# Nanobody substitutions against a SiaC family protein

The target is the SiaC family regulatory phosphoprotein domain-containing protein from Flavobacteriales.

Target sequence: MDNNLSNNLLIKEGKNTPKVVGNTNLSELIFKGNSYPENVLQFYTPIFNWIEELKNEKNEITVDCQFYYIASSSVIAFLKLLQKVESTFEKENIKFIWKYEEGDDDIKKIGQDYSTILNTPIEIIEVEES

Starting nanobody, numbered sequentially along the chain: DVQLQASGGGSVQAGGSLRLSCVASQNLGTNVVRGWYRQVPGSQRERVALIFFDLTFYAGSVEGRFTISRDNAKNSIYLQMNNLKPEDSAVYYCRARYGDVYWGQGTQVTVSS

Structure prediction before any mutation:
Amino acid sequence: MDNNLSNNLLIKEGKNTPKVVGNTNLSELIFKGNSYPENVLQFYTPIFNWIEELKNEKNEITVDCQFYYIASSSVIAFLKLLQKVESTFEKENIKFIWKYEEGDDDIKKIGQDYSTILNTPIEIIEVEES
Amino acid sequence: DVQLQASGGGSVQAGGSLRLSCVASQNLGTNVVRGWYRQVPGSQRERVALIFFDLTFYAGSVEGRFTISRDNAKNSIYLQMNNLKPEDSAVYYCRARYGDVYWGQGTQVTVSS
Repeated sequence: MDNNLSNNLLIKEGKNTPKVVGNTNLSELIFKGNSYPENVLQFYTPIFNWIEELKNEKNEITVDCQFYYIASSSVIAFLKLLQKVESTFEKENIKFIWKYEEGDDDIKKIGQDYSTILNTPIEIIEVEES
Repeated sequence: DVQLQASGGGSVQAGGSLRLSCVASQNLGTNVVRGWYRQVPGSQRERVALIFFDLTFYAGSVEGRFTISRDNAKNSIYLQMNNLKPEDSAVYYCRARYGDVYWGQGTQVTVSS
């Protein structure tokens, strides 16, 4: 099986940035952690590039997100990233999952705002705090 | 509770312009999605335009003709509607999500050919 590991995206969790895993074979893009980078454009640009490259090999994508804190500049950048997914893949081939810990109303609210703006449904899921 | 007061509707001929206003009873900030929806009798309300921070979003049928804007000092959003068409005739409602969802009362826009 010829795997395209050179097409995978791995961003390790940083001080101010989430872990990001783009698995080309599974058509999955996973975010987990906090997002308040000093340079939001610099952090998110490689992820935008990976999404554009993924369309050359896949017709579908799942974006699975669990943020514990996300600053306003990242809220805006992440919205643009989800819109990039919408413009890159057909709506019926996109799955958006937004996870928030029980009691984290601020994160829940952001997912609801994204759902209002985007044309693709977002599955907003409460998860237990660990 | 948030109250939203919409105004600016009216009757115009096709090709004309109108500007809708929606004032909120308190400052909602920029991190709140606000916007305009419209409804024709017998149909569901449809999204027309949204504003979130400095980002704007439009239904395809109005893009290039309608412009949403915000004045935070006046707790207000606006919808500038240019080159109006008969199919733009509807009751227009403003909406904000501030915890819960709030709706203004409708303002009628009627475009005659």

All structures and binding outcomes here come from computation, not measurement.

## Variant 1

Q: True or false: Phe53Arg with Phe57Leu costs the nanobody some binding.

A: True, the predicted loss is large. In the parent, the best design so far, both rings belong to the CDR2 loop: Phe53 rests on target Ser72 and Ile76, and Phe57 on target Leu79, Gln83 and Ile117. These mostly nonpolar helical surfaces may prefer rings, but the variant cannot be placed reliably.

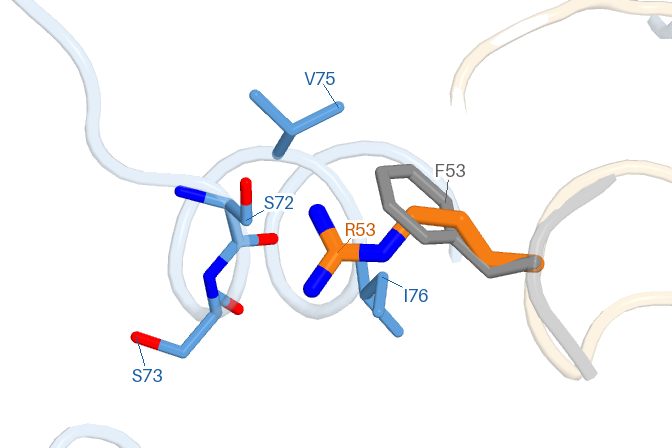
Phe53Arg overlaid on the parent's pose near target Ser72 and Ile76, with the old side chain gray, the new orange and target residues blue. Each close-up shows one of several predicted models, with close polar atoms joined by dashes; the text follows the consensus of the predictions, so the two can differ.

## Variant 2

Q: With Val33Asn and Phe57Tyr, would the binder hold on more firmly?

A: No, far less firmly, the model says. The parent's Val33, in CDR1, lies against target Asp113 and Ile117. Both substitutions add polarity near that isoleucine, a possible cost, although the new geometry is uncertain.

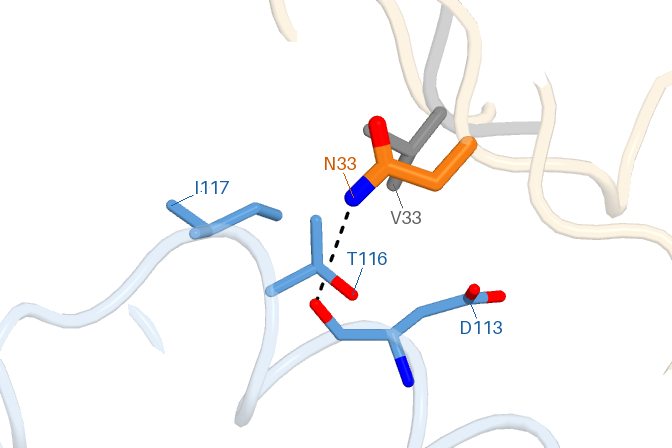
Val33Asn beside target Asp113, Thr116 and Ile117.

## Variant 3

Q: Would you expect Phe53Val with Leu55Phe to destabilise the complex?

A: Yes, severe destabilisation is predicted. Both original side chains meet target Ile76. A ring at binder position 55 apparently cannot replace one at 53, but no dependable pose shows why.

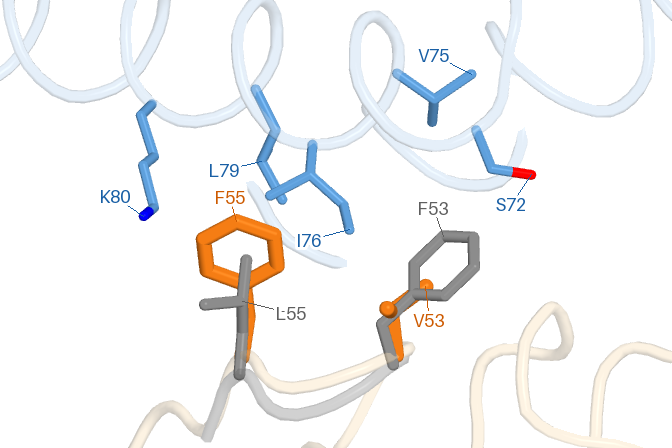
Leu55Phe and Phe53Val overlaid on the parent's pose near target Ser72, Ile76 and Leu79.

## Variant 4

Q: Gain, loss or no change from Phe53Leu?

A: A predicted loss, with no clear binding arrangement. Leucine is also nonpolar, so this lone substitution suggests that target Ser72 and Ile76 favor a broad, flat ring over hydrophobicity alone.

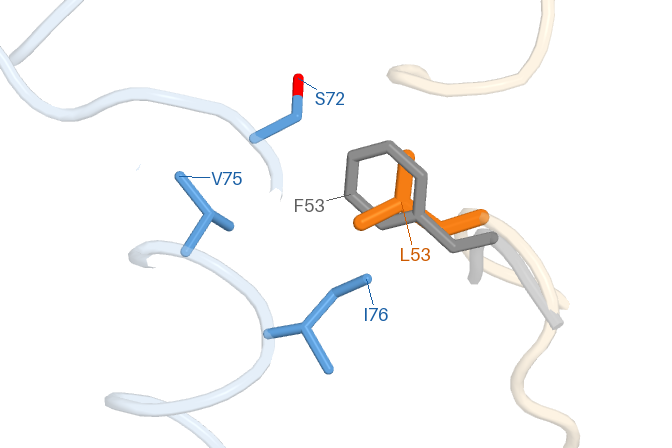
Phe53Leu beside target Ser72, Val75 and Ile76.

## Variant 5

Q: True or false: Phe53Arg with Arg97Gly weakens binding.

A: True, computed binding falls sharply. A charge replaces the ring on target Ile76, and CDR3 loses the side chain that meets target Gln112. The lost ring is a plausible cause, but the new contacts are unresolved.

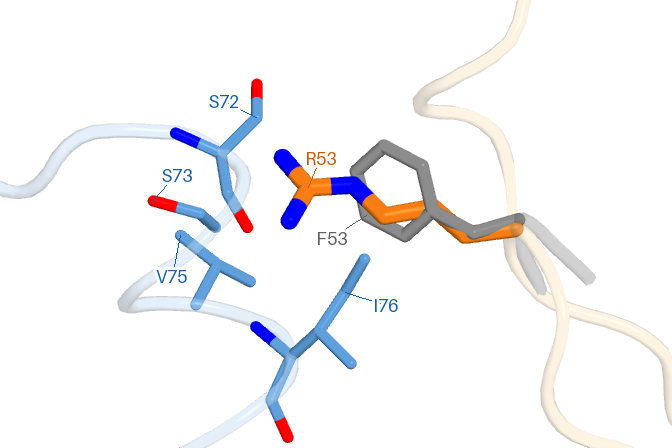
Phe53Arg overlaid on the parent's pose near target Ser72, Ser73, Val75 and Ile76.

## Variant 6

Q: Would Asn31Asp with Arg97Ser give a firmer hold?

A: Yes, a firmer hold is predicted, and this becomes the parent. Binder residue 31, in CDR1, only grazes target Lys109 and Asp113 before and after. Ser97 gives up arginine's contact with target Gln112 and brushes that same pair. A less positive binder may suit the lysine, though neither substitution is tested alone.

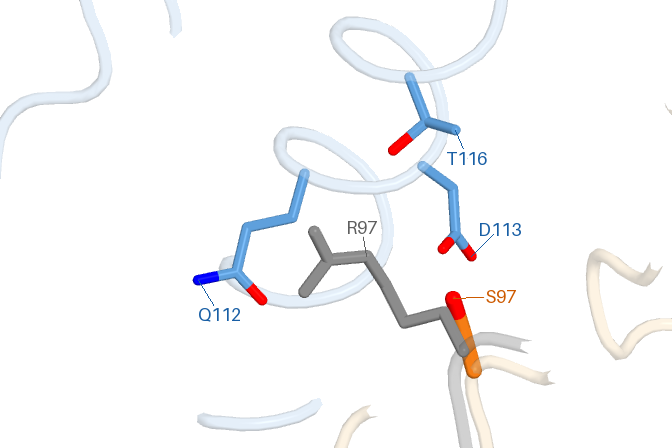
Arg97Ser beside target Gln112, Asp113 and Thr116.

## Variant 7

Q: Should Leu50Gly with Phe53Tyr destabilise the complex?

A: Yes, the modelled complex is much less stable. Binder Tyr53 still covers target Ser72 and Ile76, whereas Gly50, in CDR2, loses leucine's packing against target Thr116 and Ile117. That gap is the likelier cause, though the added hydroxyl could contribute.

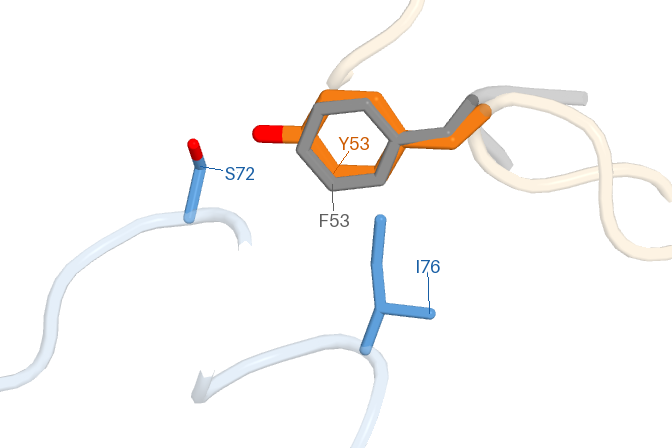
Phe53Tyr beside target Ser72 and Ile76.

## Variant 8

Q: Gain, loss or no change from Leu50Ile with Phe57Arg?

A: A loss is expected. Binder Ile50 keeps target Ile117 but loses Thr116. Arg57 trades packing on target Leu79 and Ile117 for a salt bridge to Glu86, while binder Leu55 settles against target Leu79. The new contacts apparently do not repay the lost packing.

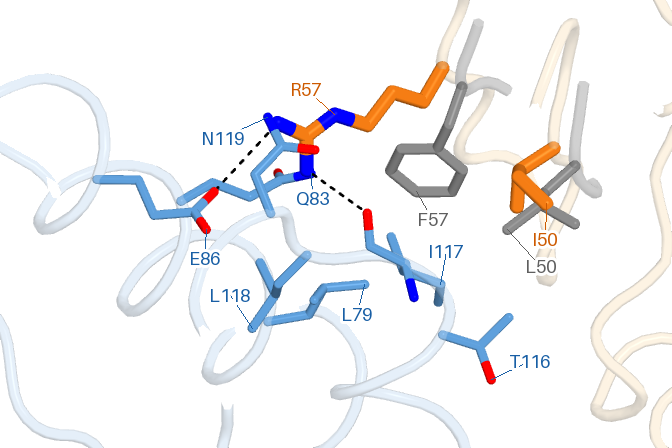
Phe57Arg and Leu50Ile beside target Leu79, Glu86, Thr116 and Ile117.

## Variant 9

Q: True or false: Asp31Gly with Leu55Arg costs binding.

A: True, predicted binding drops steeply, leaving no trustworthy pose. The parent's Leu55 skims target Ile76, Leu79 and Lys80. Adding positive charge there while removing an acid near target Lys109 may be electrostatically unfavorable.

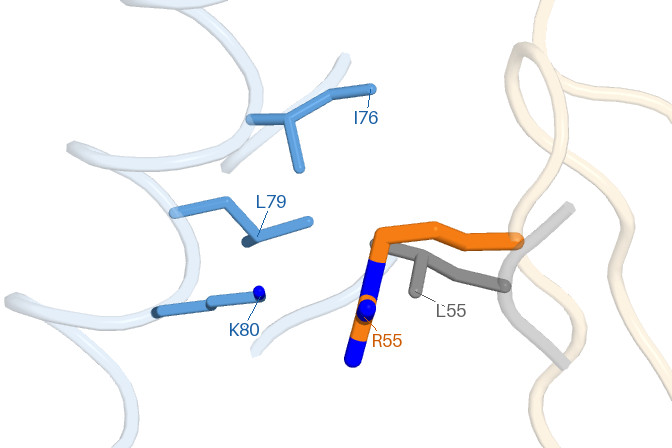
Leu55Arg beside target Ile76, Leu79 and Lys80.

## Variant 10

Q: With Leu55Gln and Tyr98Glu, would the binder grip more firmly?

A: Yes, the modelled grip is firmer, and both substitutions carry forward. Binder Gln55 fits against target Ile76, which binder Phe52 now also reaches. Glutamine may suit this edge by offering both packing and a water-friendly tip. Position 98, in CDR3, has no lasting target contact either way, so contacts cannot explain any contribution it makes.

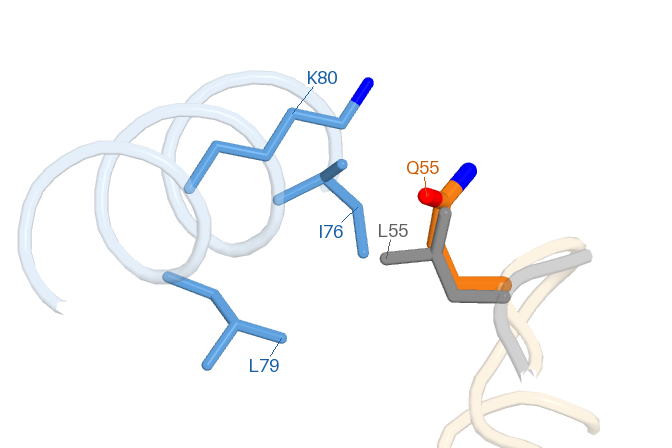
Leu55Gln beside target Ile76, Leu79 and Lys80.

## Variant 11

Q: Would you expect Phe53Ile to destabilise the complex?

A: Yes, greatly, according to the prediction. No reliable pose remains. Like leucine, isoleucine seems a poor substitute for an aromatic face against target Ser72 and Ile76.

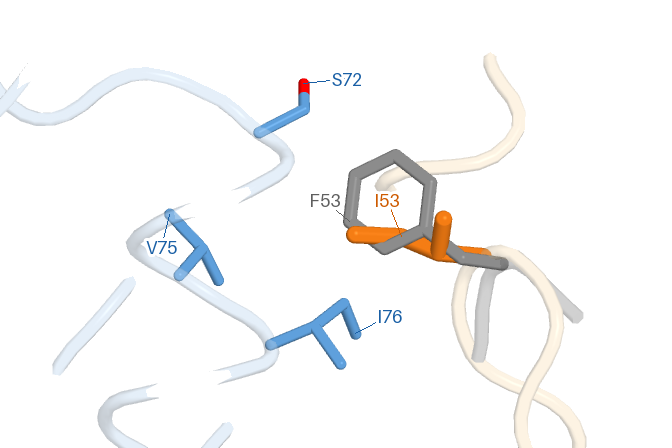
Phe53Ile beside target Ser72, Val75 and Ile76.

## Variant 12

Q: Gain, loss or no change from Phe52Trp with Phe57Leu?

A: A computed loss. The parent's Phe52, in CDR2, nestles among target Val75, Ile76, Leu79 and Ile117. Tryptophan adds target Asp113 and Tyr114 but drops Ile76. Binder Leu57 loses target Leu79, and binder Phe53 loses target Ser72. This disturbed packing seems to outweigh a new salt bridge from binder Asp31 to target Lys109.

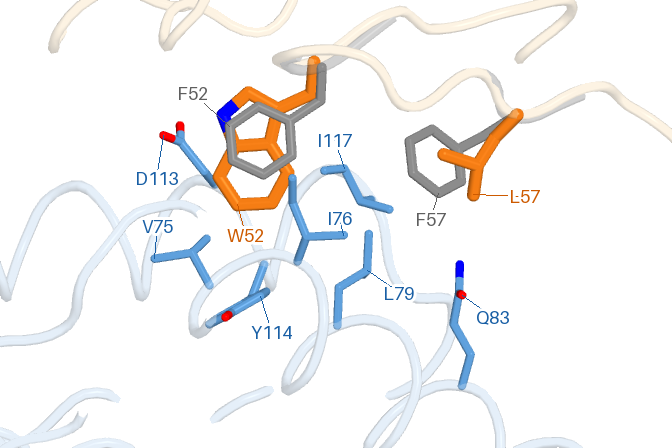
Phe52Trp and Phe57Leu beside target Ile76, Leu79, Tyr114 and Ile117.

## Variant 13

Q: True or false: Phe52Val with Phe53Gln weakens binding.

A: True, the expected loss is large. Removing both rings probably strips much of the cover from the nonpolar patch around target Ile76, although the variant's placement is uncertain.

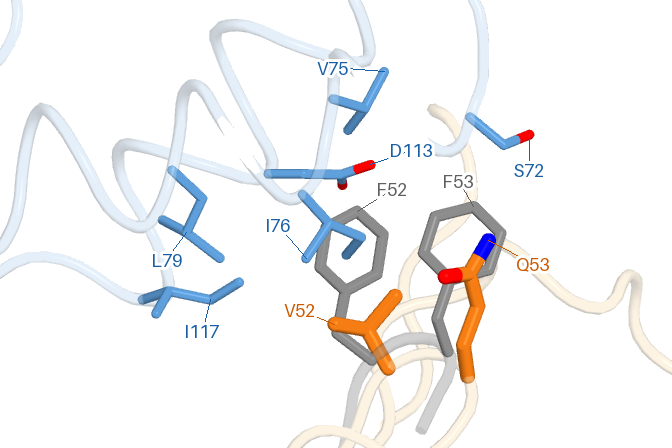
Phe52Val and Phe53Gln overlaid on the parent's pose near target Ser72, Ile76 and Ile117.

## Variant 14

Q: Would Phe52Tyr tighten the binder's hold?

A: Yes, a tighter hold is predicted, making this the parent. Tyrosine keeps the ring's nonpolar contacts and adds packing and a hydrogen bond with target Asp113. Its hydroxyl likely helps because a carboxylate partner borders the patch.

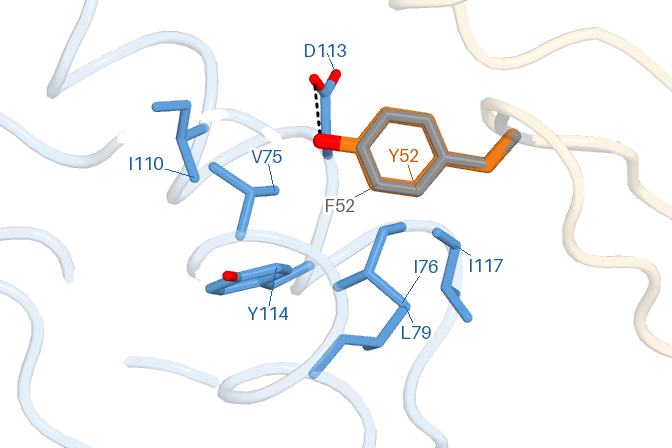
Phe52Tyr beside target Val75, Ile76, Leu79, Asp113 and Ile117.

## Variant 15

Q: Should Asp31Ser with Leu50Trp destabilise the complex?

A: Yes, modelled stability falls greatly. Binder residue 31 keeps a backbone hydrogen bond to target Lys109 but loses its charge. Trp50 retains target Ile117 and loses Thr116, which binder Val33 picks up. Excess bulk, lost attraction or both may be responsible.

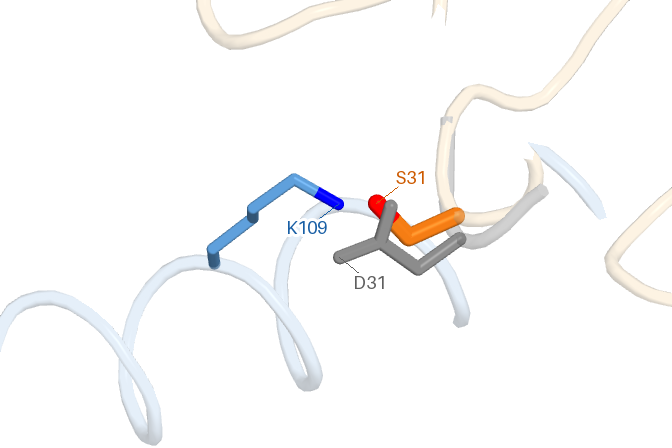
Asp31Ser beside target Lys109.

## Variant 16

Q: Gain, loss or no change from Asp31Arg with Leu50Ser?

A: A large predicted loss. The backbone bond to target Lys109 survives, but arginine brings a like charge nearby. Small, polar Ser50 loses hold of target Thr116 and Ile117, and binder Val33 reaching that threonine apparently cannot compensate.

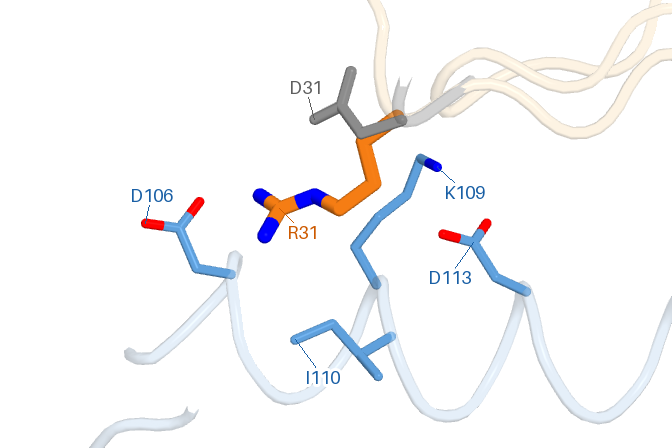
Asp31Arg beside target Asp106, Lys109 and Asp113.

## Variant 17

Q: True or false: Tyr52Phe with Arg95Lys costs binding.

A: True, computed binding is far weaker. Binder Phe52 loses the hydrogen bond to target Asp113 and packing on Asp113 and Ile76. Position 95, in CDR3, only brushes target Thr116 with either residue. Variant 14 points to the missing hydroxyl, though lysine may add to the cost.

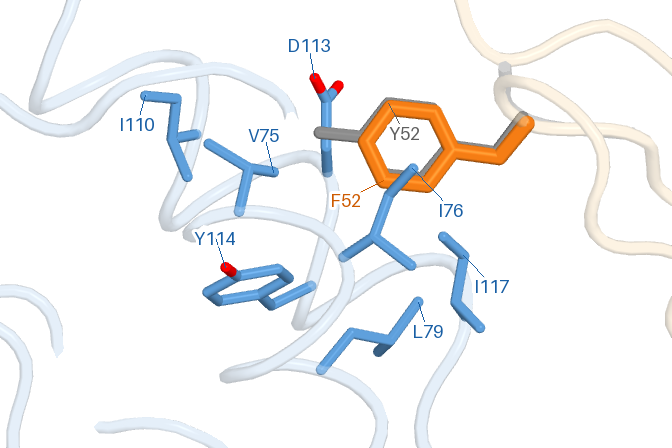
Tyr52Phe beside target Ile76, Asp113 and Ile117.

## Variant 18

Q: With Ser97Tyr, would the binder hold on more firmly?

A: No, a looser hold is predicted. Serine lightly touches target Thr116, whereas tyrosine packs against and hydrogen-bonds to target Gln112. Binder Asp31 also gains a salt bridge to target Lys109. These added contacts do not explain the loss.

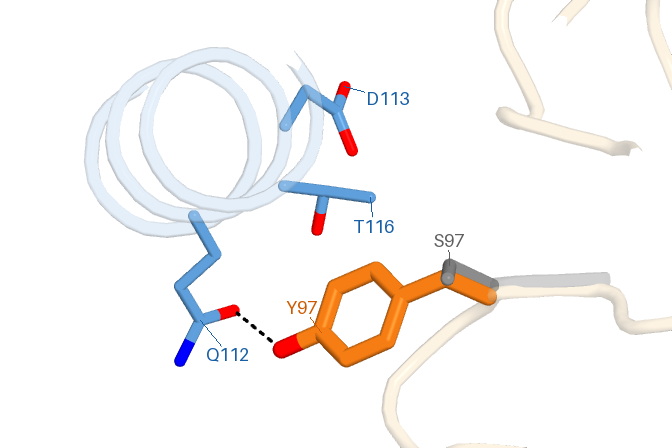
Ser97Tyr beside target Gln112, Asp113 and Thr116.

## What the predictions favor

Variant 14 is the best overall, with far better predicted binding than the start. It carries Asn31Asp, Phe52Tyr, Leu55Gln, Arg97Ser and Tyr98Glu.

Final sequence: DVQLQASGGGSVQAGGSLRLSCVASQNLGTDVVRGWYRQVPGSQRERVALIYFDQTFYAGSVEGRFTISRDNAKNSIYLQMNNLKPEDSAVYYCRASEGDVYWGQGTQVTVSS

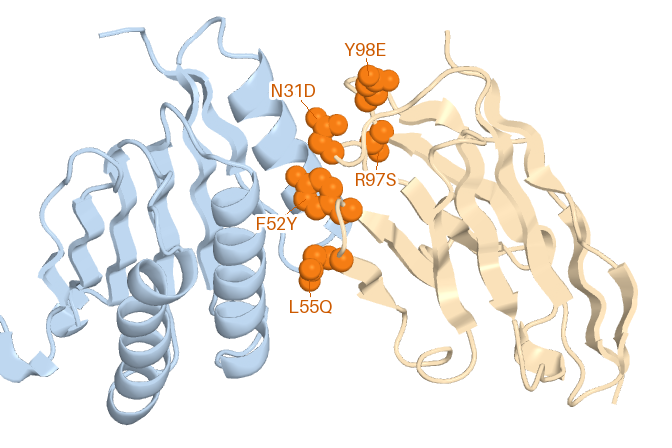
The final complex, with the target pale blue, the binder pale orange and side chains that differ from the start as orange spheres.

The predictions favor an aromatic CDR2 across the target's helices: Tyr52 linking the nonpolar patch to target Asp113, Phe53 on target Ser72 and Ile76, and Phe57 on target Leu79 and Ile117. Binder Leu50 and Val33 add aliphatic packing around target Ile117. Evidence is clearest at binder positions 52 and 53, since the other three change only in pairs. Framework Arg47, never varied, hydrogen-bonds to target Asn119 and the backbone of Thr116 and Ile117.

Around this core, the predictions favor polar or acidic binder residues: Asp31, Gln55, a small Ser97 and perhaps Glu98. They argue against removing the rings, shrinking or enlarging Leu50 and, more tentatively, placing arginine near the target's lysines. Extra contacts alone do not ensure better predicted binding, especially when they displace existing packing.